# A nanobody against Holliday junction nuclease RuvC

The target is Holliday junction nuclease RuvC from unclassified Caudoviricetes.

Target sequence: MNRGLYRSLGLDPGSRNLGYGVLDIDLVQAMKDKFQTEVKHMESVLVDQIVRKYETRWFGRTERQRRLKSCGLFAQGLVEHFDPDCVVIEDAYLNRRQPTSYRSLSEGIIYLVEAIREVDETIPIYIIEAMRAKKAVGAKPKRGDDQKKIVKEAILNNKEIILPEDFLRKSEHAMDAVALSHFGCVEWWEENGCFYSTQ

Starting nanobody, numbered sequentially along the chain: QVQLQESGGGLVQAGGSLRLSCAASGSLSGFSIVGWYRQAPGKEREQVAGIFKYGSIVYADSVKGRFTISRDNDTVYLQMNSLKPEDTAVYYCAAQDFDIFDFDDDDSYWGQGTQVTVSS

The two are predicted to dock like this:
Amino acid sequence: MNRGLYRSLGLDPGSRNLGYGVLDIDLVQAMKDKFQTEVKHMESVLVDQIVRKYETRWFGRTERQRRLKSCGLFAQGLVEHFDPDCVVIEDAYLNRRQPTSYRSLSEGIIYLVEAIREVDETIPIYIIEAMRAKKAVGAKPKRGDDQKKIVKEAILNNKEIILPEDFLRKSEHAMDAVALSHFGCVEWWEENGCFYSTQ
Amino acid sequence: QVQLQESGGGLVQAGGSLRLSCAASGSLSGFSIVGWYRQAPGKEREQVAGIFKYGSIVYADSVKGRFTISRDNDTVYLQMNSLKPEDTAVYYCAAQDFDIFDFDDDDSYWGQGTQVTVSS
């Protein structure tokens, strides 16, 4: 059912933190030929807290498998609660400075996708590089730059994004998830914006 | 709110089988997880098996391969085979609803428990 909005859920899965962001396109504003997204929710959660809540000792034998499964169950809860039109997840391929970290994140993405598919088998899921999310919010990252400062500044300066009053109190992980969520909105607008533009 | 009532406990010799049932007074379909816990005298309550809302099933390592959890609408079962004296405990049915925004607060509903005693 069309709610008068398009909703994107961005997920930034890390080994210690899971960031998530929920952004909406207001379809009434889209009819006024104005692309705009609004941050409805942005948070970062400690994976240890997710594990304590969702899992004890009964998933797999390793701490890592328990953590991945618990994060999947949490993502199911997010999709069920927010009812997004798409999900965007960061691709771990670019984090090759620590090969062990790369392997862990790749398996984590598989667990998230499988868990989300249990809730909605047909929901579009985008798995993207961090660079694409940064560019979607208007960041121009260069090698050696402070990547978290660049994302924060890009979001703050982006006139297309309506931010919550407490944005500056949120974690950098939540800000990365906003960038991912905004990418989902940009992709949708690129495919569908022509139906809302006036000539 | 739901009320849970266990049945099917009793005394059984090692190697035997029992089937526990948990009848719910209302719908179980909305709970994040439904399942079974047990508590032996002088020990902490431990999870035995659970069914998550979308069908994933989990078992404690100590019972995997011997116990099978299943669900039929608003009744949850635990088939216990190859029972050992270590399985002696009070078994509790539980239904839990997780709040994704409050990690310190869950709604949990518990049955009164049914005794399982496994003799050698």

All structures and effects on binding here are computed by a model rather than measured.

## CDR2 and CDR3 around target E80 and H81

What happens with Y54→I in the binder's CDR2?

The mutant scores far below the starting design. Binder Y54 hydrogen-bonds to target E80 and rests against E118 and V119, whereas with isoleucine the model cannot place the nanobody reliably. Isoleucine has neither the hydroxyl nor the broad ring, and either loss could matter.

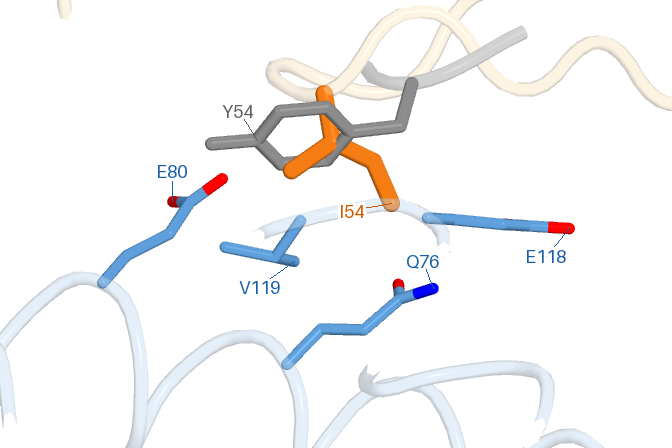
Y54→I, with the old side chain in gray, the new one in orange, and target Q76, E80, E118 and V119 in blue. Dashes in these pictures mark polar contacts in a single prediction; the text goes by what most predictions agree on, which may be fewer bonds.

How does F101→D in CDR3 fare?

The modelled interface deteriorates sharply. Binder F101 sits among the rings of target H41, H81 and F82, and the mutant has no dependable pose. A short, charged aspartate is probably a poor match for this aromatic patch.

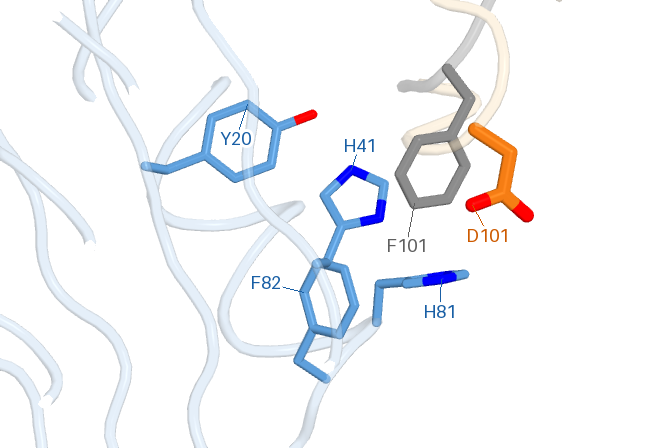
F101→D beside target Y20, H41, H81 and F82.

And the neighbouring swap, I100→E?

It scores far below the start. Binder I100 nestles against target F74, G77, L78 and H81, while glutamate leaves the complex uncertain. Burying a carboxylate on this largely nonpolar helix face would likely cost it its water with little in return.

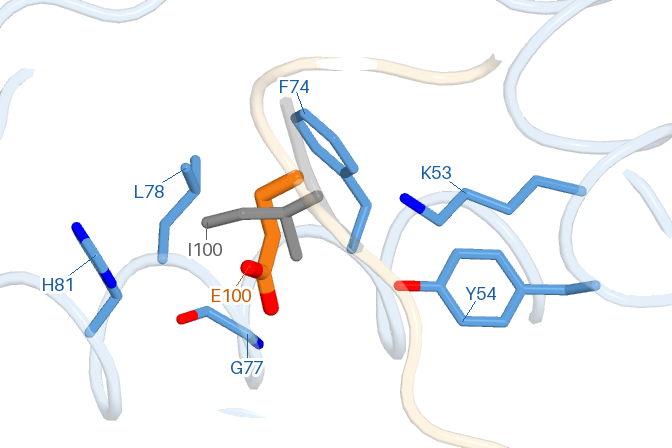
I100→E near target F74, G77, L78 and H81.

What does Y54→S do in CDR2?

The modelled interface deteriorates badly, and no trustworthy pose emerges. Serine keeps a hydroxyl, but is probably too short to reach target E80 or cover E118 and V119 as tyrosine does.

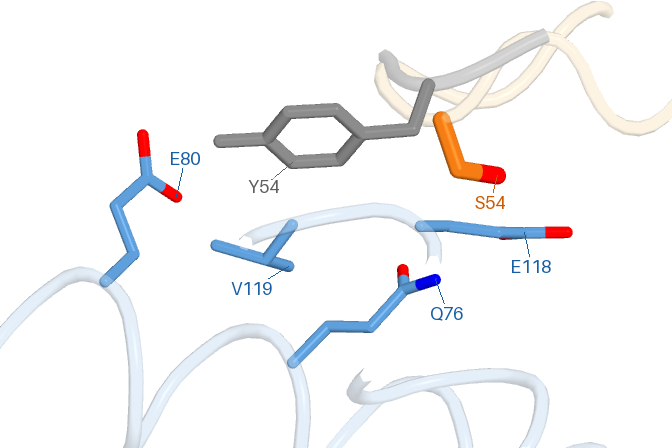
Y54→S laid onto the earlier design's pose, with target Q76, E80, E118 and V119.

What about Y54→N at the same position?

This mutant also falls far below the start, with its placement unresolved. Asparagine can form hydrogen bonds but has no ring to lay against target E118 and V119. Together, the three swaps suggest that the site needs tyrosine's combination of reach, flat surface and polar tip.

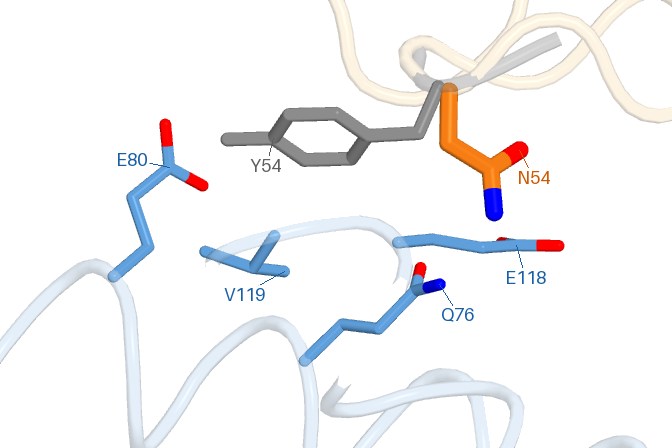
Y54→N laid onto the earlier design's pose, with target Q76, E80, E118 and V119.

How does the binder respond to K53→S in CDR2?

Its modelled interface deteriorates greatly. Binder K53 lies against target E80 and forms a salt bridge with it; with serine, the model finds no convincing arrangement. The loss of a long, positive partner for E80 is the likely cause.

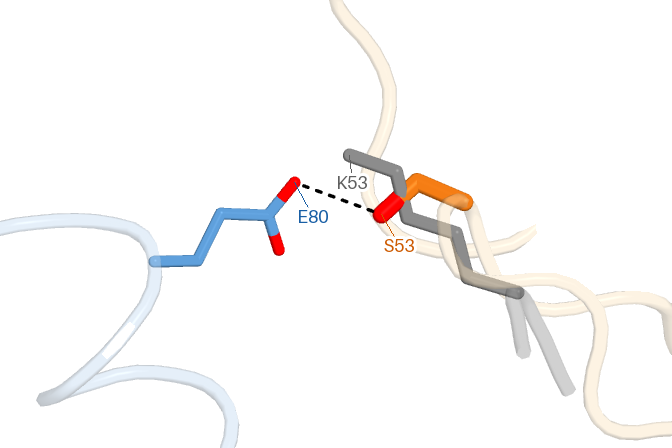
Binder K53→S opposite target E80.

## The edge of CDR2

Where does Y59→L leave the design?

It scores about level with the start, which remains the best design so far. Binder Y59 has no steady contact with the target, and leucine only grazes target W58 and F59. Binder F101 loses its contact with target H41, at no evident net cost.

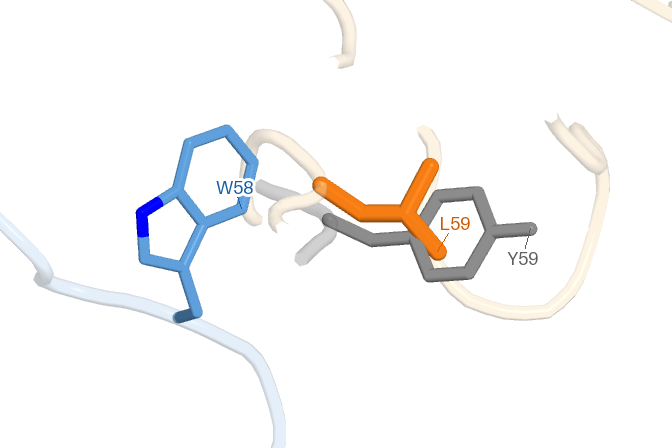
Y59→L near target W58.

## CDR3 around target K53

What comes of F103→L in CDR3?

The modelled interface improves, making this the best design so far. Leucine keeps phenylalanine's contacts with target Q49, I50, K53 and F74 but gives up V45. Backbone hydrogen bonds from binder D99 and D102 to target K53 also disappear. These losses do not explain the gain, though a smaller nonpolar side chain may fit more comfortably.

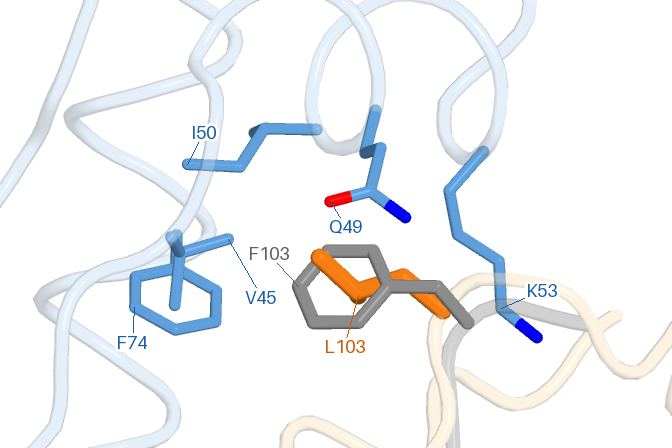
F103→L among target V45, Q49, I50, K53 and F74.

With L103 in place, what does D102→Q change?

The modelled interface holds steady, and the swap is not kept. Binder D102 only brushes target K53, while Q102 makes a backbone hydrogen bond to it. That bond does not use the glutamine side chain and seems to add little.

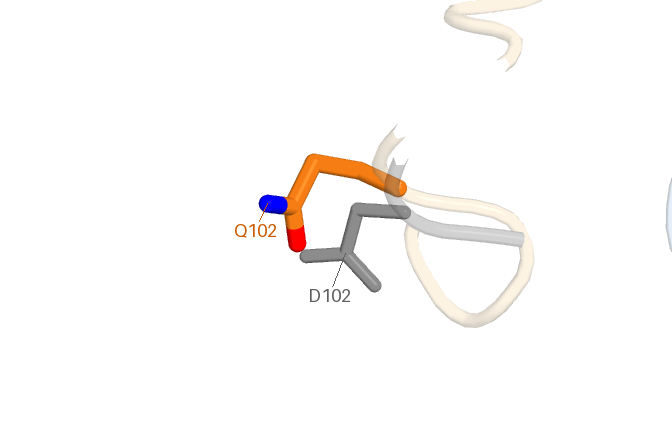
D102→Q, with no target residue close enough to be drawn.

How does L103→Y compare?

It scores far below the best design so far. Leucine's seat against target Q49, I50, K53 and F74 gives way to an uncertain pose. Because phenylalanine is accommodated here in the starting design, the likelier problem is tyrosine's added hydroxyl, which needs both room and a polar partner.

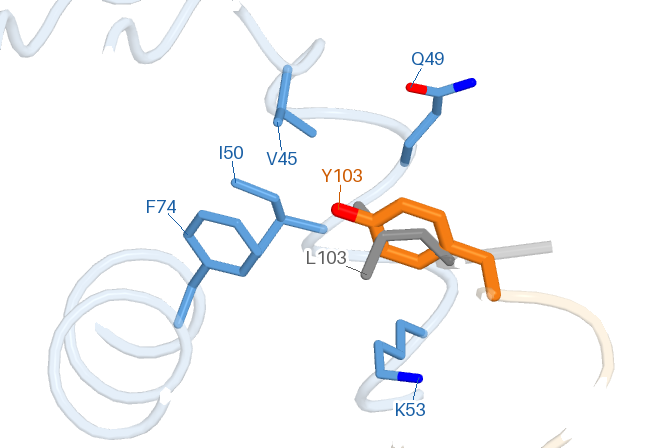
L103→Y among target V45, Q49, I50, K53 and F74.

## CDR1 and CDR3 around target R57

What is the effect of I33→Y in CDR1?

The mutant scores above the best design so far and takes its place, carrying Y33 alongside L103. Isoleucine scarcely reaches target Y54, whereas tyrosine lies against target R57, plausibly because a ring suits arginine's flat, charged end.

Elsewhere, binder framework residue Q47 gains a hydrogen bond to the backbone of target T56 and a contact with F59. Binder F52 also meets R57, although binder F98 lets go of target K53. The benefit may therefore extend beyond the new ring.

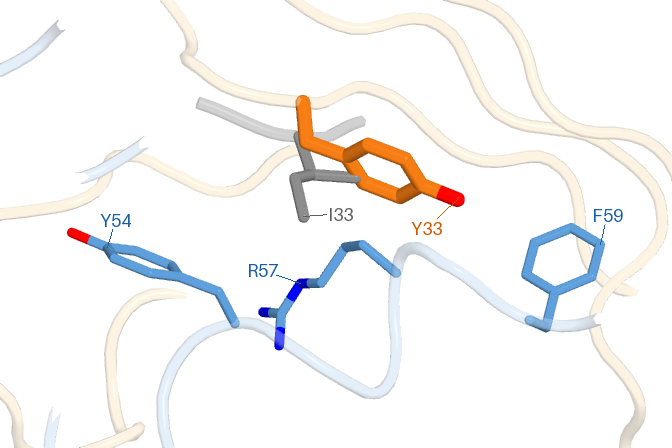
I33→Y beside target Y54, R57 and F59.

What if that position then takes Y33→Q?

The modelled interface deteriorates steeply, so Y33 stays. Glutamine makes no lasting contact and the pose shifts, undoing the new Q47 contacts and parting binder F52 from target R57. Binder F52 now meets target Y54, binder Y54 meets target Q76, and binder S56 hydrogen-bonds to target K69, but these do not compensate. The ring at 33 seems to help set the nanobody's orientation.

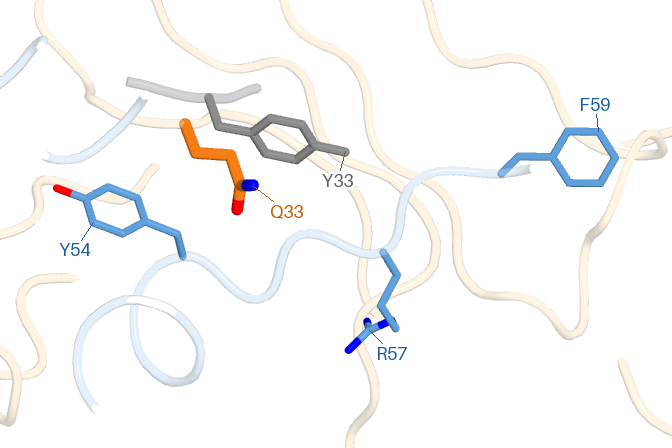
Y33→Q beside target Y54, R57 and F59.

How does F98→W in CDR3 turn out?

The modelled interface improves, and W98 joins Y33 and L103 in the best design so far. Tryptophan retains phenylalanine's contacts with target Y54, R57 and L73 and adds target K53, although binder I100 loses touch with target H81. The larger ring system probably covers more of this surface, including the lysine's hydrocarbon stem.

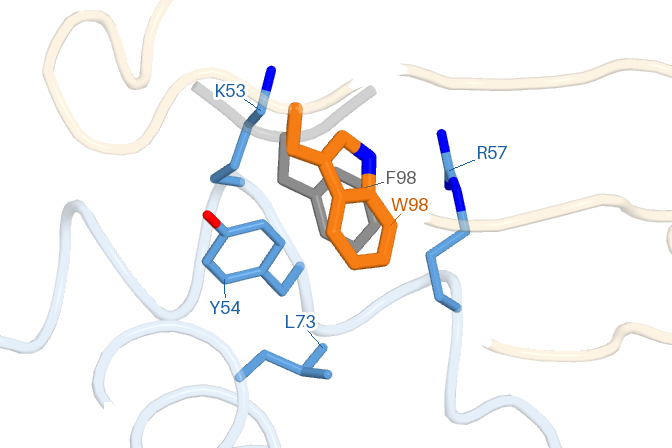
F98→W against target K53, Y54, R57 and L73.

What happens when Y33→F removes the hydroxyl in CDR1?

The mutant scores below the best design so far. Phenylalanine still lies against target R57, which gains a hydrogen bond from binder S32 and a contact with Q96. Binder W98 gains a hydrogen bond to the backbone of target L73 but leaves target K53, and binder S56 and V58 come away from target W58. The hydroxyl has no identified partner, so its contribution may be indirect.

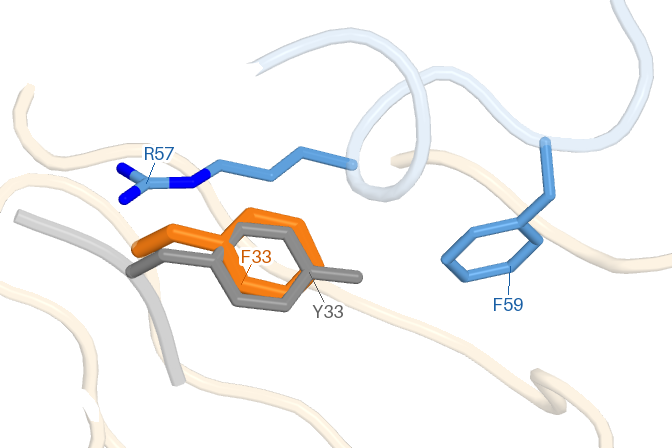
Y33→F next to target R57 and F59.

What does adding a charge with Q96→E in CDR3 do?

The mutant scores on a par with the best design so far, and Q96 stays. Its hydrogen bond to target R57 becomes a salt bridge with glutamate, while binder S56 loses contact with target W58. That loss, or the cost of stripping water from the charges, may offset the added attraction.

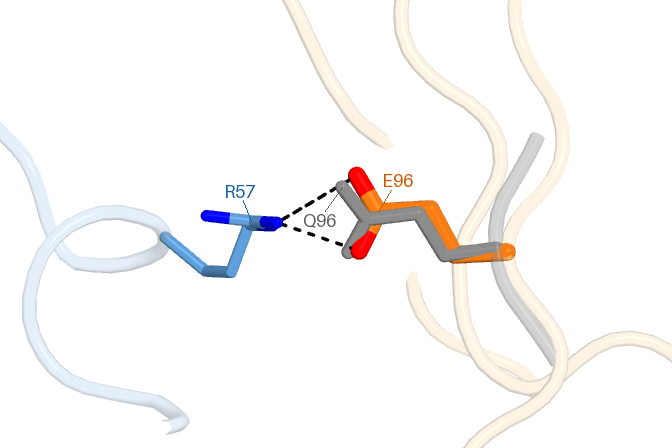
Q96→E facing target R57.

## CDR2 at the target's W58 and F59 loop

What follows from V58→I in CDR2?

The modelled interface deteriorates severely. Binder V58 touches both target W58 and F59, but isoleucine keeps only W58. Binder Y33 loses target R57, and binder Q47 trades target T56 and F59 for W58, while binder F52 picks up F59. One extra carbon appears enough to disturb how this loop sits against the nanobody.

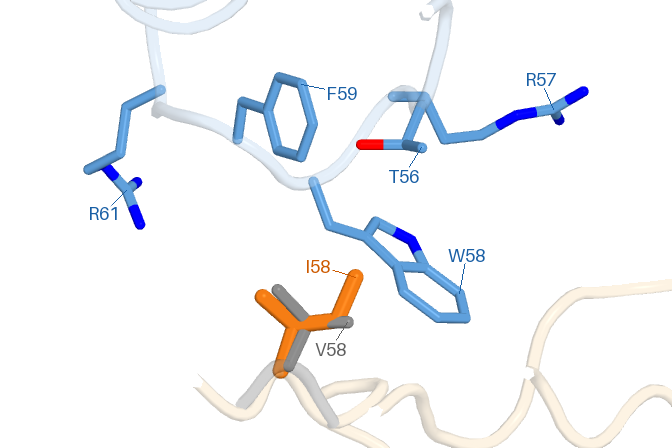
V58→I near target T56, R57, W58, F59 and R61.

And V58→L, which branches farther from the backbone?

It scores below the best design so far, though by less than isoleucine does. Leucine keeps both target W58 and F59, but binder S56 loses W58, and binder W98 loses target K53 and Y54. New contacts from binder S32 and Q96 to target R57, and from W98 to the backbone of target L73, do not make up the difference. Both larger residues suggest that space here is tight.

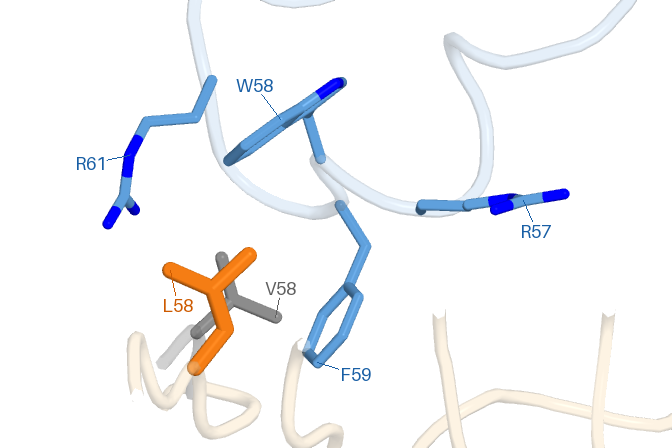
V58→L near target R57, W58, F59 and R61.

## The whole interface

The best design overall is I33→Y/F98→W/F103→L. It scores far above the start, and its interface is predicted with confidence.

Final sequence: QVQLQESGGGLVQAGGSLRLSCAASGSLSGFSYVGWYRQAPGKEREQVAGIFKYGSIVYADSVKGRFTISRDNDTVYLQMNSLKPEDTAVYYCAAQDWDIFDLDDDDSYWGQGTQVTVSS

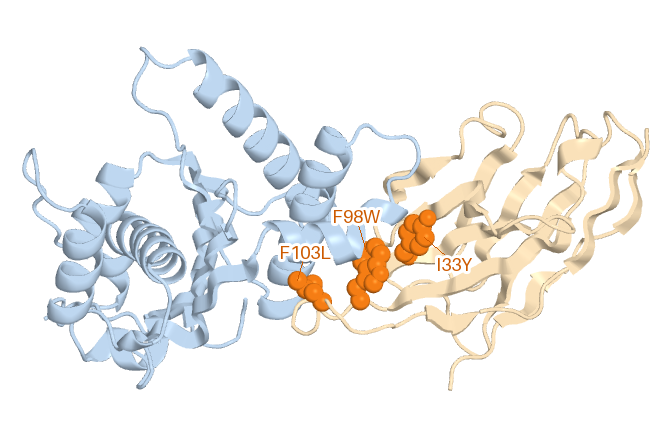
The final complex, with the target in pale blue, the binder in pale orange and the side chains that differ from the start as orange spheres.

What does this target want from a binder?

Along the target's helices, the predictions favor a hydrophobic CDR3: a broad tryptophan at 98 over target K53, Y54, R57 and L73, isoleucine at 100 against F74, G77 and L78, phenylalanine at 101 against H81 and F82, and leucine at 103 beside I50 and F74.

At target E80, they favor a long positive side chain at binder 53 and a hydrogen-bonding ring at binder 54. Around target R57, W58 and F59, they favor tyrosine at binder 33 and a compact valine at binder 58. Binder Q47 and F52 also make contact there, but are untested.

The predictions argue against acids at binder 100 and 101, serine at 53, smaller replacements for tyrosine at 33 or 54, tyrosine at 103 and extra bulk at 58. The swaps tried at 59, 96 and 102 make little difference, even when they add a hydrogen bond or salt bridge.